Tuning an antibody against a four-helix bundle copper-binding protein

The starting design is an antibody Fv set against the helices of a four-helix bundle copper-binding protein from Pseudomonadota. Every structure and outcome here is computed, and none is measured.

Target: MVLTGYVTIRLCLRLKQTNLRNECETQSAKTIESIDRRKLLIGAGAIVSVASAGAAWGASVHQHQPSYNKQGIIDASIDCIKKGQACVDHCLELFKTGDTSVAECADAVHEMLAICTALSQFASYQSRHLKSLAKVCIDVCQDCENECRKHAEKHAACKACANACANCIEECQKIVG

Starting design: VH: QVQLVQSGAELKKPGSSVKVSCKASGYDFEFFKINWVKQAPGQGLEWIGRISANNGGTHYNQDFKDKATLTVDKSTNTAYMELSSLRSEDTAVYYCARTYHINLDDWGQGTLVTVSS VL: DIQMTQSPSTLSASVGDRVTITCKASENILRWNSWYQQKPGKAPKLLIYGAGKLQTGVPSRFSGSGSGTDFTLTISSLQPDDFATYYCGQSLVASRTFGQGTKVEVK

Predicted starting complex, target first:
């Protein structure tokens, strides 16, 4: 599958200098079985995937400092992005039929999409500003949840978005306290 | 329409345990959290912890981390709190409450737990 | 933990009085203050959330205000049903905390 291969290869190639790449490696390997270990540079000419296999095995285990103790907030913010985009798509379909009853919901969801994109990135980099951003995210996600719940009984996409916002608020609350 | 109905009063001896139930109705149980709150006789409110009904995830007040265990049963829309190694200072009314809009909007009627030798 | 400190602890008032209860958070909790009413033998009842929003079914004589660290509950004209204990709370962080309570008594 194209997506899986590309993600693996690109992360490994960029990580030769930094250790943020440890997850890459999983895989395969190998290597892929043999393809990759001595020729990261040749991989530029030939291509490689793998690293995580290498990263998972020795060096990654050796550098066992958890870099993902913010994983709950990353997962919740990504879910908000996923459910929010589906909700906006649904709102656009209603607008095409002349139904604008969800206009305020769509506005709130757009703001939530922006803040959750930043939140996932700040959490991933362990930004010292994450706590302050999470406080703002609680406000934005609460407003988004409130607007989406007004339509949740009629529109499943709105219900899913509201629930994702509630979960993101919970994860933000853990970070700020 | 939202209703949280708790199990009845309990009289317990020191060193034993108790499990209080909180049955929810009138809303989609799986999508909201259940909190537990202690109120000792003549005292204020003390938050014990919260459980997410969808996945069983918990967060505890540090003071109750080794005292209380929260669980849920999605098939019966019921949350549970178990208190272990009971002592006289555990004598209190215990409430369950739902989180809605980040707040505790609906509360159960309370369960009196009395610990007495 | 975020400490919530209420003032006063006890308040004597008559029907018709304007009653004000204050609550101070130990750190900035934005707008995430709430107020609860509790009568003897009953569960707490949510009155105000988000510092100033009135819960459904709560009489309009109740109002809340404030942001940051300083919050106020006001009863504009006290009614016989309003003699109770009032608690402020915060919901900014997962470890929720409450004020120690304010008992409103008949004068």

Numbering runs sequentially along each chain. The heavy-chain loops meet target Gln142, Asn146, Arg149 and the stretch from Lys159 to Lys174. The light-chain loops cover target Lys135 to Asp143 and Gln173 to Gly177. Each candidate is made from, and compared with, the best design so far, called the incumbent.

Light-chain Ser91Thr changes a CDR-L3 residue whose backbone hydrogen-bonds to target Gln173. Would swapping the incumbent for this candidate improve predicted binding?

Result: No, a setback. No reliable placement on the target emerges. Threonine branches at the beta carbon, next to the backbone, and may disturb the loop's shape.

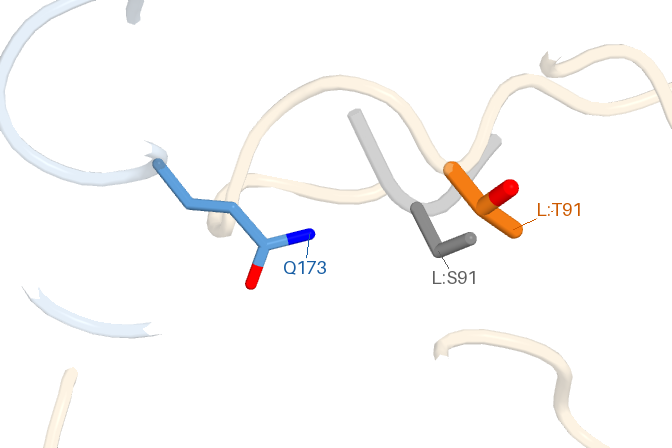
Light-chain Ser91Thr beside target Gln173, with the old side chain gray, the new one orange and the target blue. These views use one predicted model apiece and draw its polar contacts as dashes; some don't hold up in repeat predictions, and the text doesn't count them.

Heavy-chain Ile102His + light-chain Arg96Gln replaces an isoleucine resting on target Ile169 and Gln173 and an arginine grazing Gln173. Is the pair predicted to enhance affinity, reduce it or be neutral?

Result: Affinity-reducing, with an uncertain pose. Polar histidine may suit the greasy Ile169 poorly, though either mutation could be responsible.

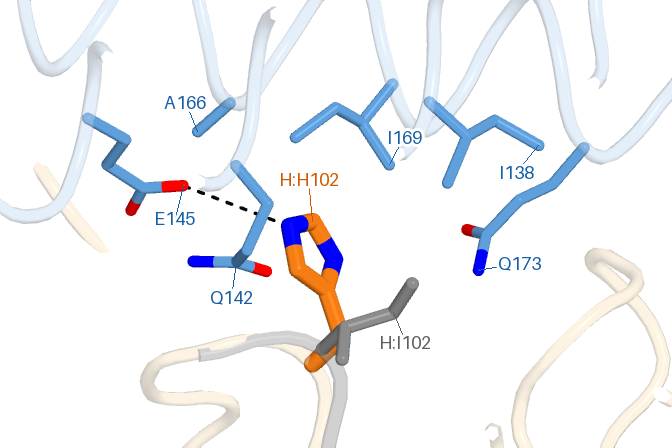
Heavy-chain Ile102His among target Ile138, Gln142, Glu145, Ala166, Ile169 and Gln173.

Heavy-chain Arg50Glu reverses a CDR-H2 charge that forms a salt bridge with target Glu170 and lies near the like-charged Lys174. In the model, does it tighten or loosen the complex?

Result: It loosens the complex, leaving no dependable pose. Repulsion from Glu170 probably outweighs any attraction to Lys174.

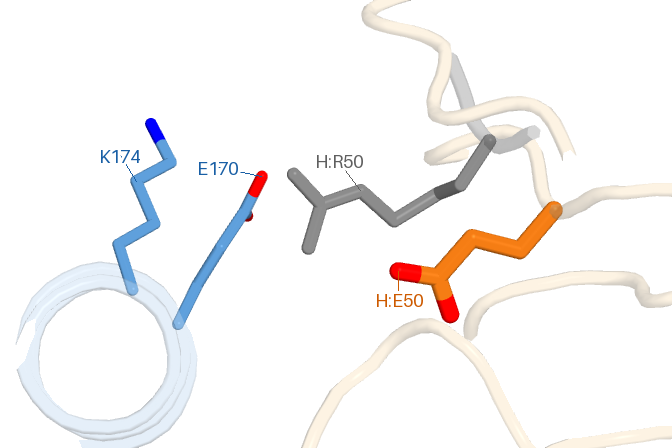
Heavy-chain Arg50Glu with target Glu170 and Lys174.

Heavy-chain His101Tyr + light-chain Trp32Arg alters two central residues. The histidine hydrogen-bonds to target Gln142 and Asn146, while the tryptophan covers Ile138, Asp139 and Gln142 and hydrogen-bonds to Asp139. Does predicted recognition improve?

Result: No, it worsens, and the docking is uncertain. Losing the broad tryptophan ring or the histidine's bonds could each explain this.

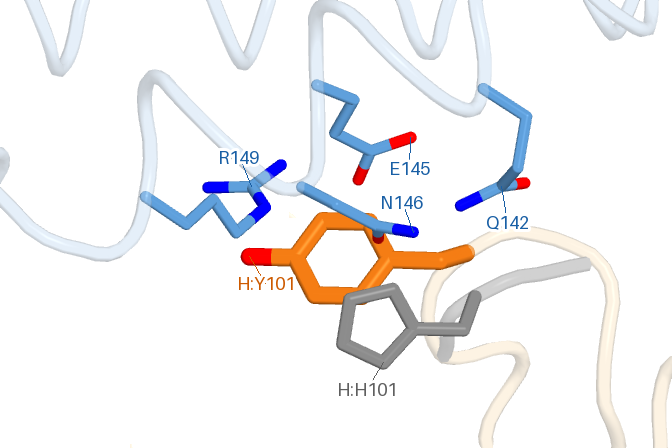
Heavy-chain His101Tyr, overlaid on the incumbent's pose, with target Gln142, Glu145, Asn146 and Arg149.

Light-chain Leu92Ile reshapes a CDR-L3 side chain that only brushes target Lys135, Ile138, Gln173 and Val176. Would this candidate be a better predicted binder than the incumbent?

Result: No, a step back, without a trustworthy pose. Such faint contacts explain little, but beta branching may again strain the loop.

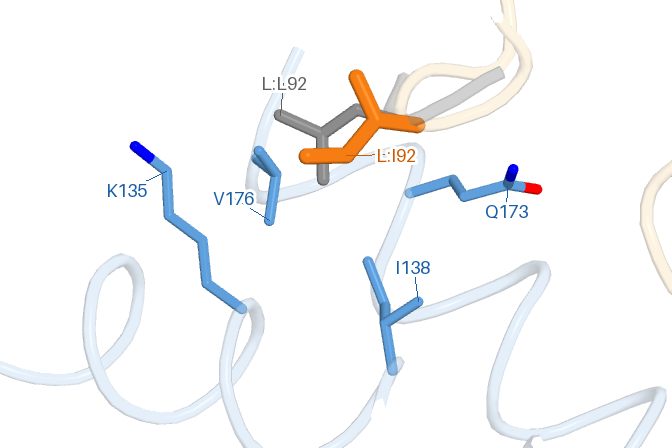
Light-chain Leu92Ile among target Lys135, Ile138, Gln173 and Val176.

Light-chain Ser91Asp puts an acid where serine's backbone bonds to target Gln173. Is its predicted effect affinity-enhancing, affinity-reducing or neutral?

Result: Affinity-enhancing, and it becomes the incumbent. The backbone bond persists, and heavy-chain His101 now bonds to target Gln142 through backbone instead of side chain. Light-chain Arg31 loses its salt bridge to target Asp143, and light-chain Trp32 its hydrogen bond to Asp139. These contacts do not explain the gain. Aspartate, which lacks threonine's beta branch, may favor a useful loop shape.

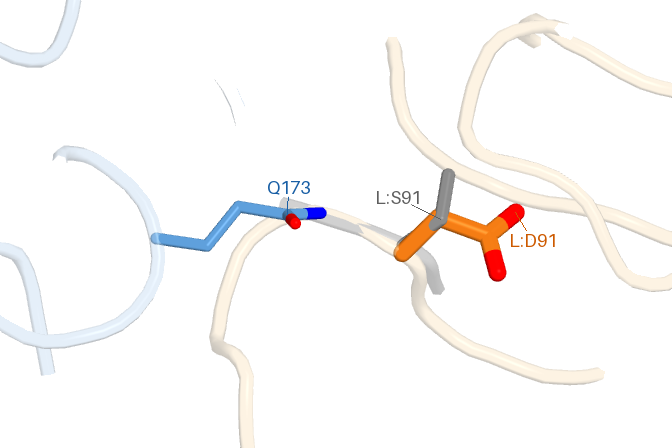
Light-chain Ser91Asp beside target Gln173.

Light-chain Arg31Asn + Leu92Ile replaces an arginine paired with target Asp139 and a leucine now resting on Val176. Does the modelled complex tighten or loosen?

Result: It loosens greatly, with no reliable pose. Leu92Ile was already unfavorable alone, and removing the charge facing Asp139 probably adds to the cost.

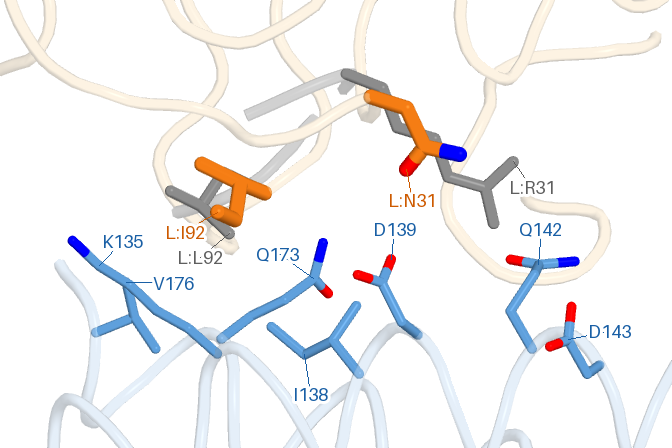
Light-chain Arg31Asn + Leu92Ile with target Lys135, Ile138, Asp139, Gln142, Asp143, Gln173 and Val176.

Light-chain Arg31Phe + Ala94Gly changes that same arginine and an alanine that touches target Gln173 and Lys174, bonding backbone to backbone with Gln173. Is recognition expected to improve?

Result: No, it worsens sharply, and the placement is doubtful. Phenylalanine cannot form a salt bridge and glycine may make the loop too flexible, but their shares are unknown.

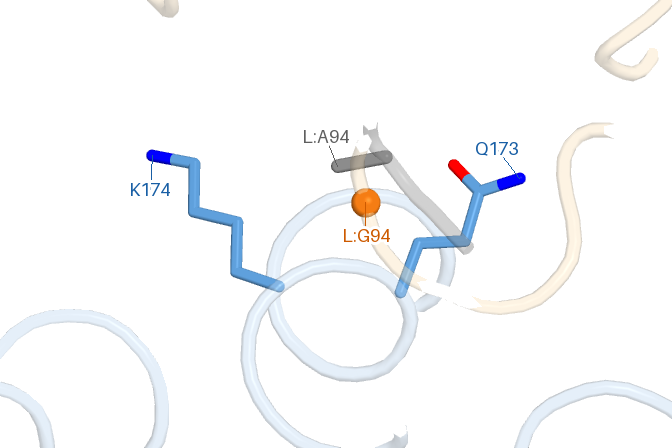
Light-chain Ala94Gly, overlaid on the incumbent's pose, with target Gln173 and Lys174.

Heavy-chain Phe31Asp + Lys33Arg acts on CDR-H1. The phenylalanine lies against target Arg149 and Asn163, while the lysine hydrogen-bonds to Asn167 and touches Glu170. Would adopting this pair improve predicted binding?

Result: Yes, a large improvement, and both mutations are carried forward. Heavy-chain Asp31 forms a salt bridge with target Lys159 and a hydrogen bond with Asn163. Heavy-chain Arg33 keeps the lysine's contacts and adds a salt bridge to Glu170. Elsewhere, light-chain Arg31 regains target Asp143, and heavy-chain Tyr100 eases off Arg149. Better charge matching is the likely reason, though neither mutation can be credited alone.

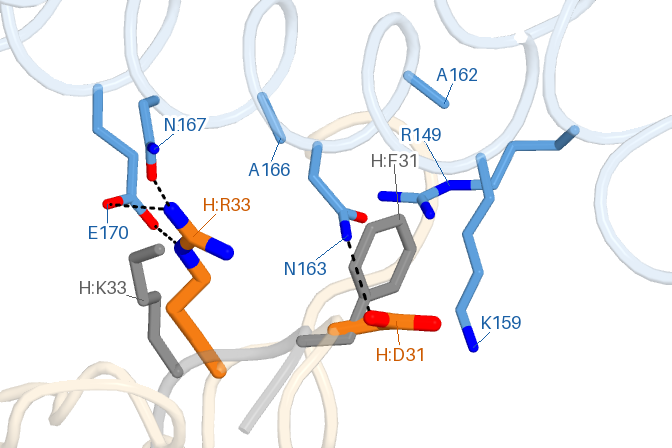
Heavy-chain Phe31Asp + Lys33Arg with target Arg149, Lys159, Asn163, Asn167 and Glu170.

Heavy-chain Arg33Tyr + Tyr100Glu replaces the arginine bonded to target Asn167 and Glu170 and a tyrosine skimming Arg149. Is predicted affinity enhanced, reduced or unchanged?

Result: Reduced. Heavy-chain Tyr33 still touches Glu170 but makes neither bond, and heavy-chain Glu100 only grazes target Gln142 and Glu145. Light-chain Leu92 gains contact with target Lys135. The lost bonds are a plausible cause, although the new acid may contribute.

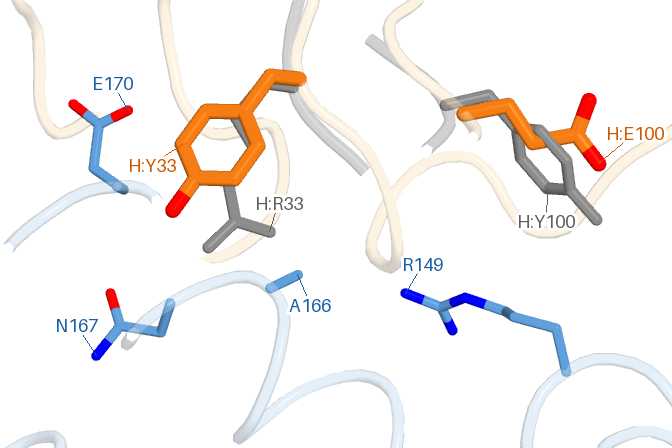
Heavy-chain Arg33Tyr + Tyr100Glu with target Arg149, Ala166, Asn167 and Glu170.

Heavy-chain Phe32Gln + light-chain Leu92Thr swaps hydrophobic residues lying against target Arg149 and Val176, respectively, for polar ones. Does the computed complex tighten or loosen?

Result: It loosens greatly, and no convincing pose remains. Both changes give up nonpolar surface and threonine adds a beta branch, so either may be costly.

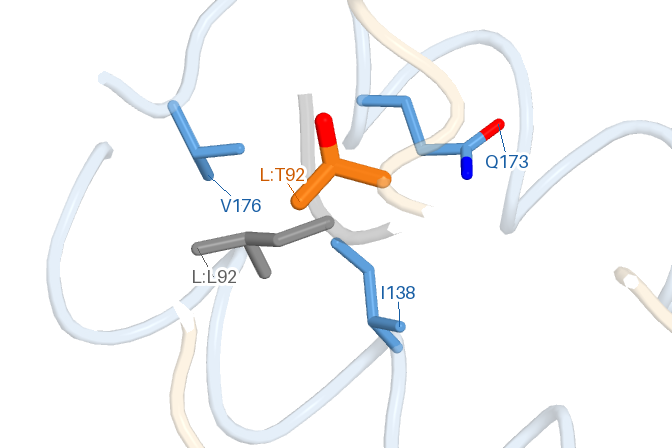
Light-chain Leu92Thr, overlaid on the incumbent's pose, with target Ile138, Gln173 and Val176.

Light-chain Arg31Trp puts a large ring where arginine pairs with target Asp139 and Asp143. Does it confer better predicted recognition?

Result: No, recognition worsens. The tryptophan rests on Asp139 without either salt bridge. Heavy-chain Asp31 gains a bridge to target Arg149, while heavy-chain Ile102 loses contact with Gln173. Together with the asparagine and phenylalanine candidates, this suggests that the acidic patch needs positive charge.

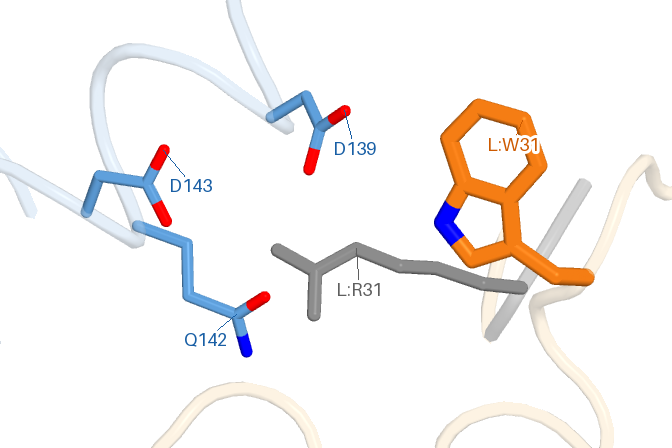
Light-chain Arg31Trp with target Asp139, Gln142 and Asp143.

Light-chain Leu92Phe enlarges the side chain resting on target Val176. Would it improve on the incumbent's predicted binding?

Result: No, it is a lateral change, and leucine stays. The ring keeps Val176 and reaches target Lys135, while heavy-chain Ile102 loses Gln173. This position seems to tolerate bulk better than beta branching.

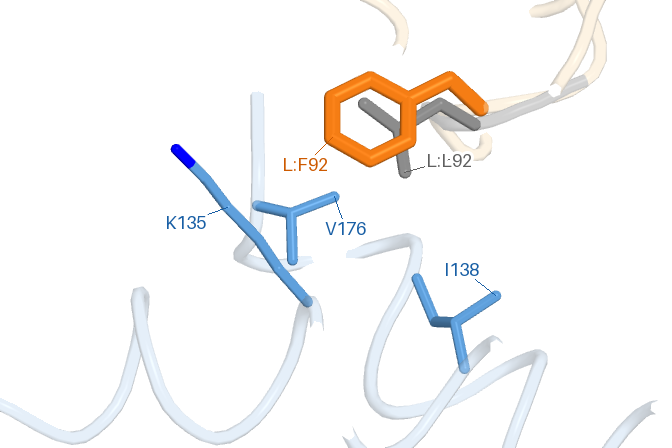
Light-chain Leu92Phe with target Lys135, Ile138 and Val176.

Light-chain Leu30Arg adds charge to a CDR-L1 position that leans on target Lys135. Is it predicted to be affinity-enhancing, affinity-reducing or neutral?

Result: Affinity-enhancing, and it joins the incumbent. The arginine trades the Lys135 contact for a salt bridge with target Asp139. Light-chain Trp32 recovers its hydrogen bond to Asp139, though heavy-chain Ile102 loses Gln173. A second arginine probably helps by letting each target aspartate have a partner, with light-chain Arg31 taking Asp143.

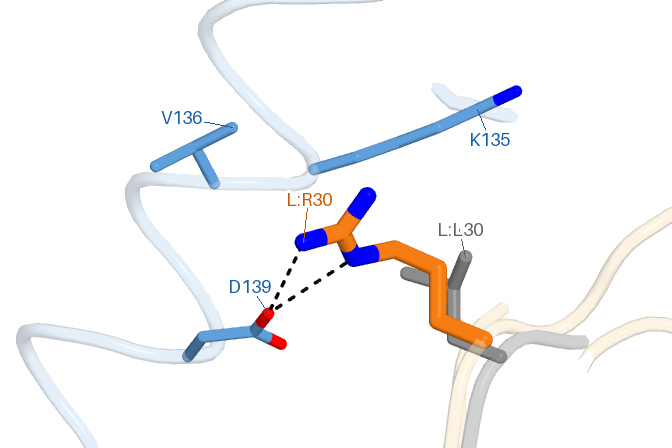
Light-chain Leu30Arg with target Lys135, Val136 and Asp139.

Heavy-chain His101Arg lengthens a CDR-H3 residue that hydrogen-bonds to target Gln142 and Asn146 and lies against Arg149. In the model, does the complex tighten or loosen?

Result: Neither; it is about the same, and histidine stays. The arginine keeps a bond to Asn146 and touches target Glu145 but gives up Gln142, while heavy-chain Tyr100 settles against Arg149. Gains and losses appear to cancel.

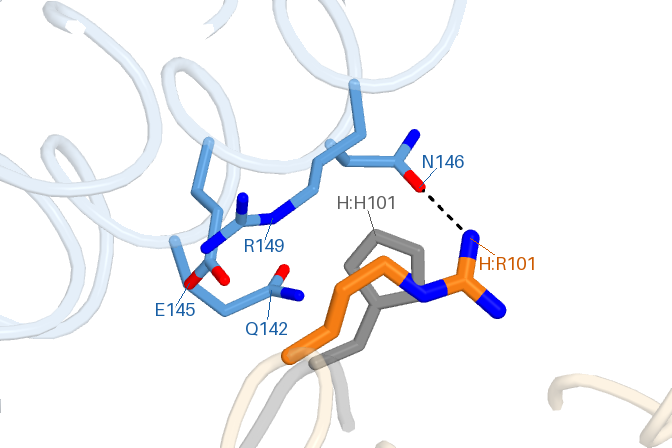
Heavy-chain His101Arg with target Gln142, Glu145, Asn146 and Arg149.

The best design overall carries heavy-chain Phe31Asp + Lys33Arg and light-chain Leu30Arg + Ser91Asp. It is predicted to bind far better than the start, and its modelled interface is reliable.

Final design: VH: QVQLVQSGAELKKPGSSVKVSCKASGYDFEDFRINWVKQAPGQGLEWIGRISANNGGTHYNQDFKDKATLTVDKSTNTAYMELSSLRSEDTAVYYCARTYHINLDDWGQGTLVTVSS VL: DIQMTQSPSTLSASVGDRVTITCKASENIRRWNSWYQQKPGKAPKLLIYGAGKLQTGVPSRFSGSGSGTDFTLTISSLQPDDFATYYCGQDLVASRTFGQGTKVEVK

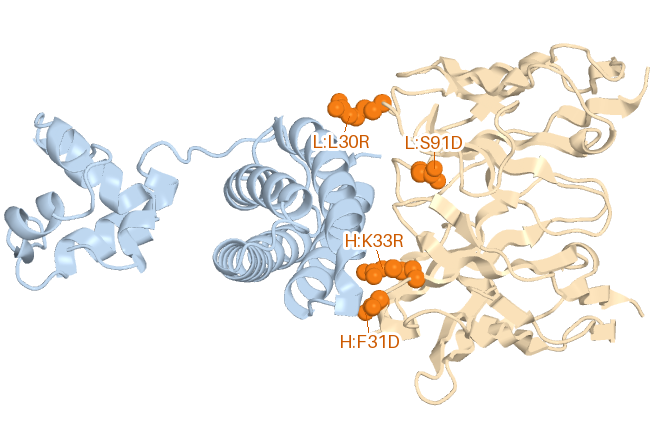
The final complex, with the target pale blue, the binder pale orange and the side chains changed from the start as orange spheres.

The predictions favor a binder that answers this target's charges patch by patch. Target Asp139 and Asp143 suit arginines at light-chain 30 and 31, and Glu170 suits arginines at heavy-chain 33 and 50. Target Lys159 pairs with aspartates at heavy-chain 28 and 31.

Around these, the favored design keeps light-chain Trp32 over target Ile138, heavy-chain Phe32 against Arg149 and heavy-chain Ile102 on Ile169, although each was changed only alongside another mutation. Heavy-chain 101 accepts histidine or arginine as a hydrogen-bond partner for target Asn146. In CDR-L3, light-chain Asp91 and Ala94 hold target Gln173 through their backbones, and leucine or phenylalanine at 92 covers Val176.

The predictions argue against an acid at heavy-chain 50, an uncharged residue at light-chain 31, and beta-branched side chains at light-chain 91 or 92.